User: The target is a putative quinol monooxygenase from Bacillaceae.

Target sequence: MGPVIITAVLKAKQGNEQKLYEELIKVASASQQEEGCTQYRLHQSIEDGGLFVLYESYRDEESLQLHIDSPHYKGYRETIQHLIETREVHKLGQII

Starting antibody Fv, with heavy (HC) and light (LC) chains each numbered sequentially: VH: QVQLQESGPGLVKPSQTLSLTCSFSGFSLTEYSDGVGWIRQPSGKGLEWLAYIALLGYKLYNPSLKSRLTISKDTSKNQVSLKITSVTAADTAVYFCARLKKGAFRYWGQGTLVTVSS VL: DIQMTQSTSSLSASVGDRVTITCRASQRIHKALAWYQQKPGKAVKLLIYYASKLHSGVPSRFSGSGSGTDYTLTISSLQQEDFATYFCQQGYTEPSTFGQGTKLEIK

Expert: All structures and binding effects here are model predictions, so experiments might show something different.

User: Is it true that LC p.Tyr50Arg would leave binding unaffected?

Expert: No, predicted binding drops sharply. LC Tyr50 rests against target Glu35. Arginine might seem a natural partner for that acid, but it has no reliable modelled position, so the contacts cannot explain the loss. The starting design remains the template, the best version so far.

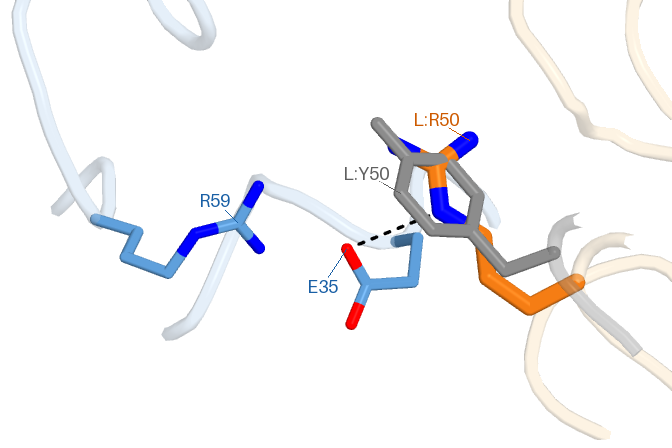
LC p.Tyr50Arg near target Glu35 and Arg59, with the old side chain gray, the new one orange and target residues blue. Only one of the repeated predictions is pictured each time, with dashes for its possible hydrogen bonds; the discussion ignores those that don't recur across predictions.

User: Any binding benefit from LC p.His30Phe?

Expert: None, it is a predicted liability. LC His30 lies against target Leu66. Phenylalanine generally suits a leucine neighbor, but its placement here is uncertain, leaving the cause open. The template keeps histidine.

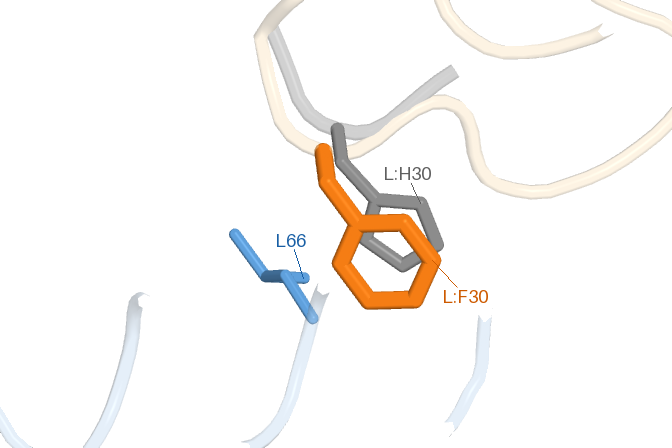
LC p.His30Phe beside target Leu66.

User: Compared with the template, does LC p.Glu94Leu + p.Pro95Glu improve binding?

Expert: Yes, predicted binding improves. Neither original residue holds a steady contact with the target. LC Leu94 now sits against target Ser29 and Ala30, while LC Glu95 stays unengaged. LC Lys53 also loses its proximity to the like-charged target Arg59. A nonpolar side chain plausibly suits those small helix residues better than a carboxylate, but this step cannot separate the mutations. Both enter the template.

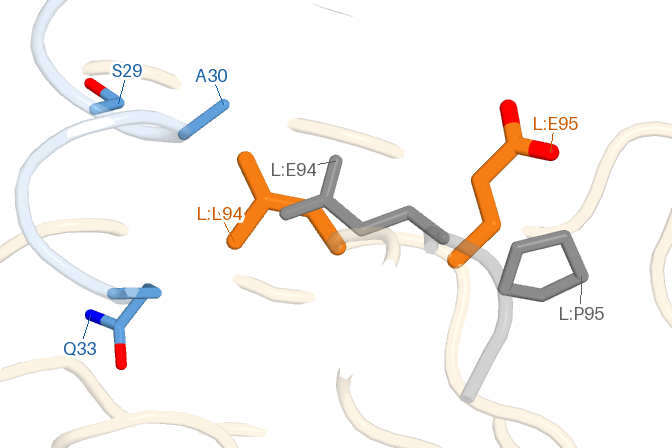
LC p.Glu94Leu + p.Pro95Glu with target Ser29, Ala30 and Gln33.

User: Up, down, or flat: binding after HC p.Leu55Gln?

Expert: Up, by a large predicted margin. In CDR-H2, HC Leu55 has no stable contact, and glutamine only grazes target Gln32. More changes nearby: HC Tyr32 gains a hydrogen bond to the target Cys37 backbone, the HC Ser33 backbone bonds to target Gln32, and HC Leu56 meets target Ala28. Meanwhile, HC Tyr58 loses target Ile25 and LC Leu94 loses target Ser29. The benefit may be indirect, through the way the loops settle. Glutamine joins the template.

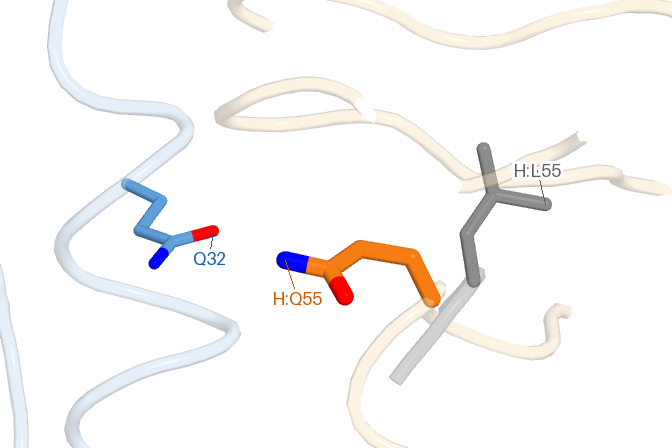
HC p.Leu55Gln beside target Gln32.

User: Determine whether binding rises after HC p.Tyr58Arg.

Expert: No, it falls steeply in the prediction. HC Tyr58 leans on target Lys26 and Ser29. Arginine keeps both and adds a hydrogen bond to that lysine's backbone, but the bonds just gained by HC Tyr32 and HC Ser33 disappear. A long, flexible cation may seat the loops less well than a ring does. Tyrosine stays.

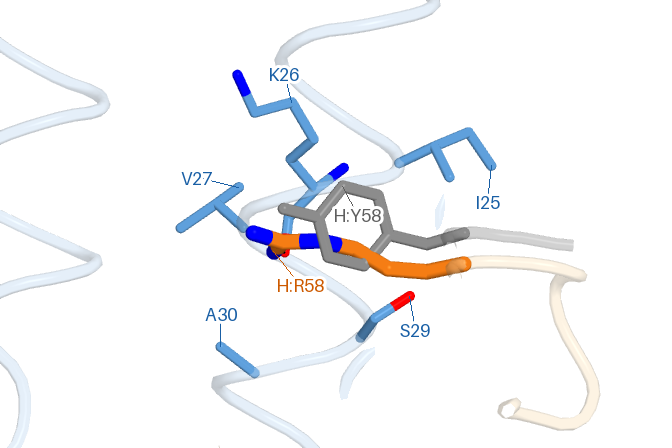
HC p.Tyr58Arg with target Ile25, Lys26 and Ser29.

User: Is it true that HC p.Ala54Asn would leave binding unaffected?

Expert: No, binding is predicted to rise. HC Ala54 only brushes target Ser29, whereas asparagine hydrogen-bonds to it. HC Gln55 also gains a hydrogen bond to target Gln32, HC Tyr58 regains target Ile25, and LC Leu94 regains target Ser29. A short amide probably suits the serine and steadies CDR-H2 against the helix. This becomes the template.

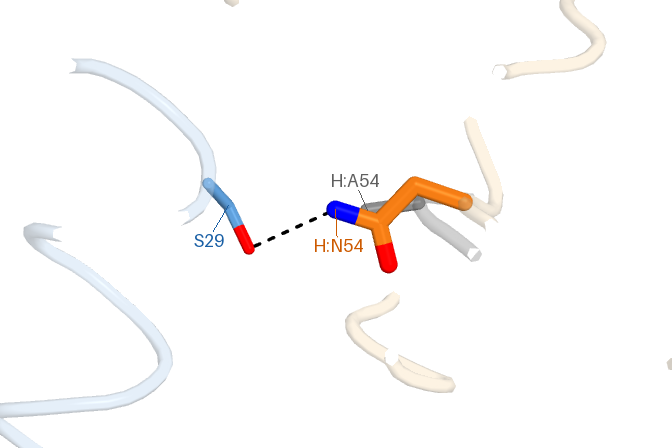
HC p.Ala54Asn beside target Ser29.

User: Any binding benefit from HC p.Tyr32Phe?

Expert: No predicted benefit, and no harm. In CDR-H1, HC Tyr32 covers target Gln32 and the strand from Thr38 to Tyr40, and hydrogen-bonds to the target Cys37 backbone. Phenylalanine keeps that coverage and replaces the bond with packing, while HC Lys102 gains a bond to the target Gln32 backbone. The hydroxyl appears dispensable. The template is unchanged.

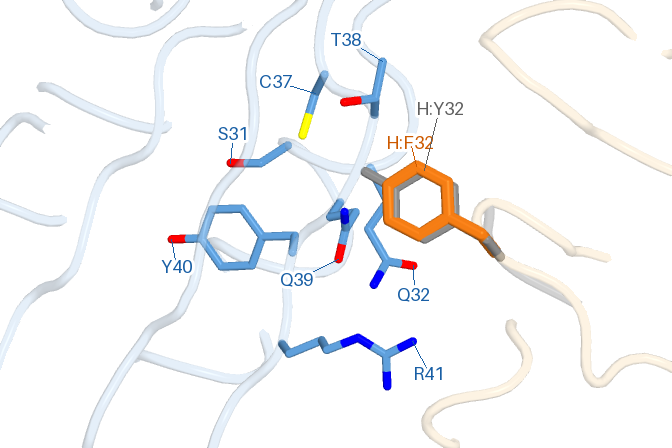
HC p.Tyr32Phe with target Gln32, Cys37, Thr38, Gln39 and Tyr40.

User: Does the LC p.Lys53Gln version bind better than the template?

Expert: No, computed binding is on a par. LC Lys53 forms a salt bridge with target Glu35, and glutamine makes no lasting contact. The bridge seems to add little, perhaps because water competes for both charges. Lysine stays.

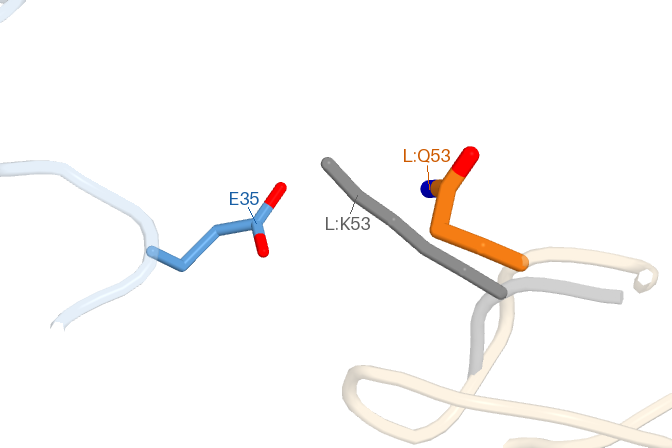
LC p.Lys53Gln near target Glu35.

User: Up, down, or flat: binding after HC p.Tyr32Glu?

Expert: Flat, as modelled. Glutamate covers less of the strand than tyrosine, but still meets target Gln32 and Gln39, and bonds to the target backbone at Tyr40 instead of Cys37. HC Leu56 picks up target Ile25, and HC Lys102 adds contacts with target Gln32 and Gln33. These gains may offset the missing ring. The template keeps tyrosine.

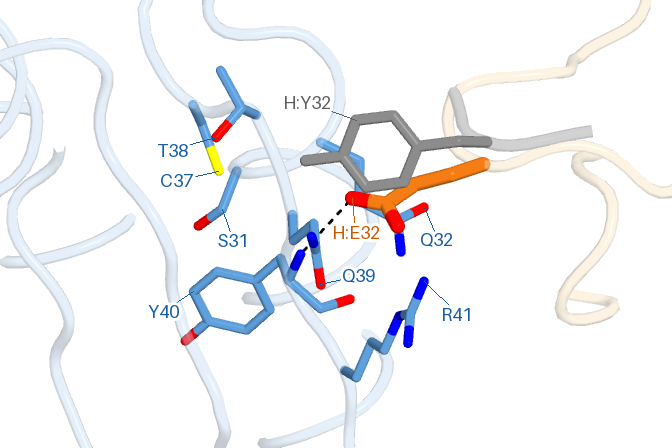
HC p.Tyr32Glu with target Gln32, Cys37, Gln39 and Tyr40.

User: Determine whether binding rises after HC p.Ser33Asp.

Expert: No, predicted binding stays flat. HC Ser33 hydrogen-bonds to target Gln32 and Gln33 through both its backbone and its side chain. Aspartate retains only packing against the former and a backbone bond to the latter, and LC Leu94 loses target Gln33. New bonds to the target backbone, from HC Tyr32 and HC Lys102, may compensate. Serine stays.

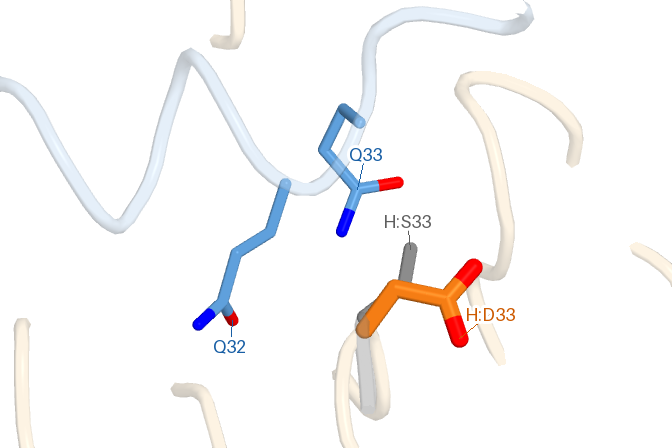
HC p.Ser33Asp with target Gln32 and Gln33.

User: Is it true that LC p.Lys53His would leave binding unaffected?

Expert: Yes, it is essentially unaffected in the prediction. The salt bridge to target Glu35 gives way to a glancing contact, and HC Leu56 reaches target Ile25. As with glutamine, this suggests that the charge pair is optional. The template stands.

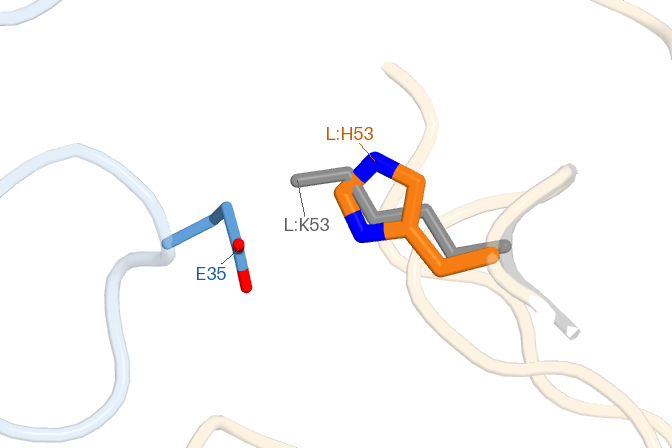
LC p.Lys53His near target Glu35.

User: Any binding benefit from HC p.Lys102Arg?

Expert: Neither benefit nor harm is expected. In CDR-H3, HC Lys102 bonds through its backbone to target Gln33, and through its side chain to the backbone of target Glu34 and Cys37. Arginine keeps these and adds a bond to the target Glu35 backbone, but approaches target Arg59. Repulsion may cancel the extra bond. Lysine remains.

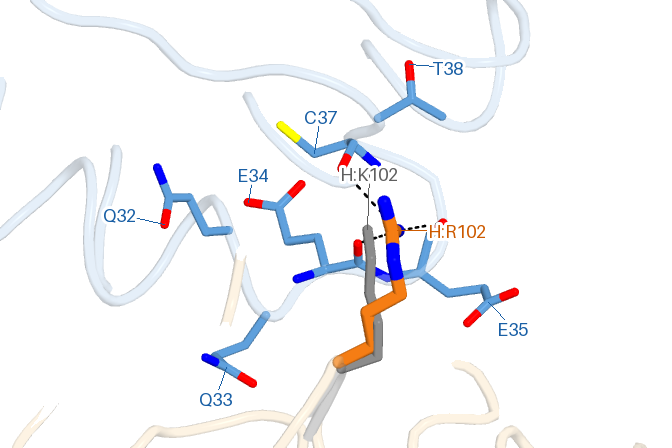
HC p.Lys102Arg with target Gln33, Glu34, Glu35 and Cys37.

User: Against the template, does HC p.Asn54Leu + LC p.Leu94His improve binding?

Expert: No, predicted binding declines greatly. HC Leu54 touches target Ser29 and Gln33 but cannot make asparagine's hydrogen bond. LC His94 gives up leucine's packing against target Ser29, Ala30 and Gln33. HC Ser33 also loosens its hold on target Gln32, and LC Lys53 again nears target Arg59. Exchanging the polar and nonpolar roles probably mismatches this helix, though neither mutation can be blamed alone. Neither is kept.

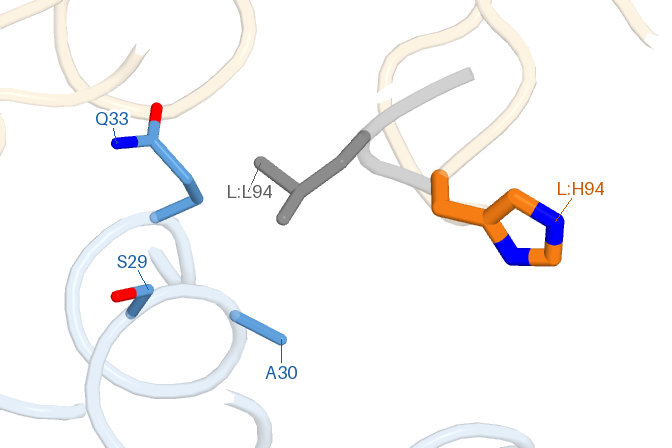
LC p.Leu94His with target Ser29, Ala30 and Gln33.

User: Up, down, or flat: binding after HC p.Tyr58His?

Expert: Flat, by prediction. Histidine preserves tyrosine's contacts with target Lys26 and Ser29 but loses Ile25, and LC Leu94 slips off target Gln33. A smaller ring seems sufficient where arginine, on an earlier template, fares badly. Tyrosine stays.

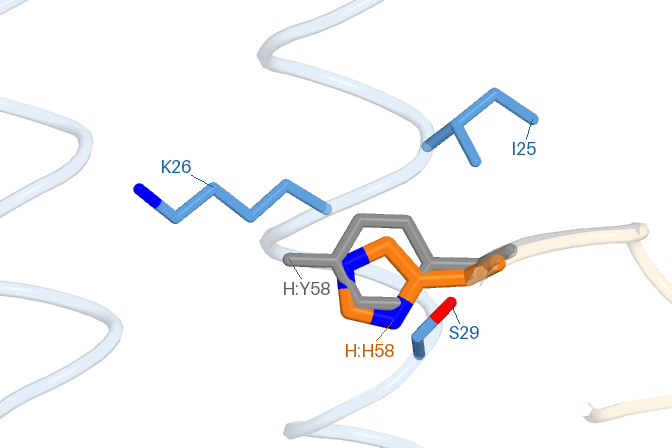
HC p.Tyr58His with target Ile25, Lys26 and Ser29.

User: Determine whether binding rises after HC p.Gln55Leu.

Expert: No, modelled binding stays flat. Restoring leucine trades the hydrogen bond to target Gln32 for a faint touch. The contacts do not explain why this is neutral when the opposite mutation gives a large predicted gain. Possibly HC Asn54, absent at that step, now steadies the loop. The template keeps glutamine.

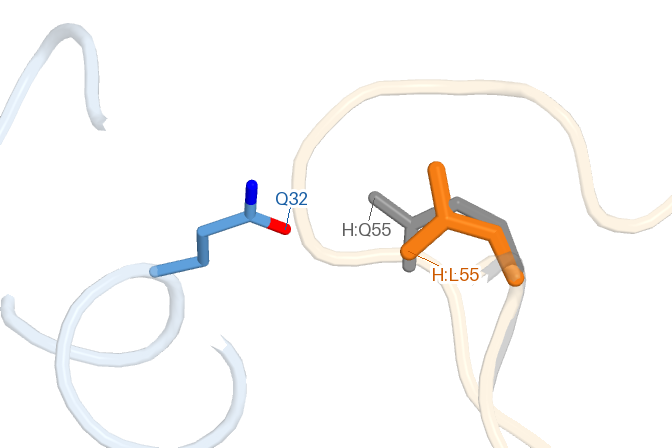
HC p.Gln55Leu beside target Gln32.

User: Which design ranks best overall, and what does this target want from a binder?

Expert: The best carries HC p.Ala54Asn + p.Leu55Gln and LC p.Glu94Leu + p.Pro95Glu. It is predicted to bind far better than the start, with a confidently modelled interface.

Its sequence: VH: QVQLQESGPGLVKPSQTLSLTCSFSGFSLTEYSDGVGWIRQPSGKGLEWLAYINQLGYKLYNPSLKSRLTISKDTSKNQVSLKITSVTAADTAVYFCARLKKGAFRYWGQGTLVTVSS VL: DIQMTQSTSSLSASVGDRVTITCRASQRIHKALAWYQQKPGKAVKLLIYYASKLHSGVPSRFSGSGSGTDYTLTISSLQQEDFATYFCQQGYTLESTFGQGTKLEIK

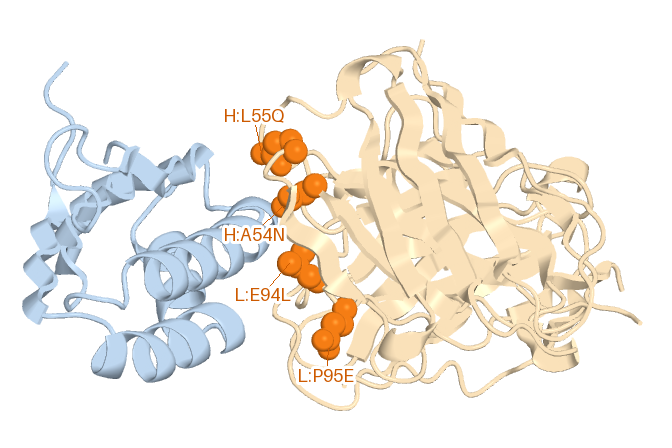
The whole final complex, with the target pale blue, the binder pale orange and side chains that differ from the start as orange spheres.

The predictions favor a mixed polar and nonpolar grip on the target helix from Ile25 to Gln33. That means a short amide at HC 54 for target Ser29, a ring at HC 58, and probably leucine at LC 94, whose effect is never isolated. Glutamine at HC 55 helps in one context and is optional in another.

Target Gln32 and Gln33 form the center of the modelled interface. HC Ser33 bonds to both, while HC Leu100 and the backbones of HC Lys102 and HC Gly103 engage the latter. Either lysine or arginine at HC 102 can donate hydrogen bonds to the adjoining target loop. HC 32 accepts tyrosine, phenylalanine or glutamate, HC 33 tolerates aspartate, and LC 53 needs no salt bridge.

The predictions also favor keeping LC Tyr50 and LC His30. They argue against arginine at LC 50 or HC 58, phenylalanine at LC 30, and leucine at HC 54 combined with histidine at LC 94.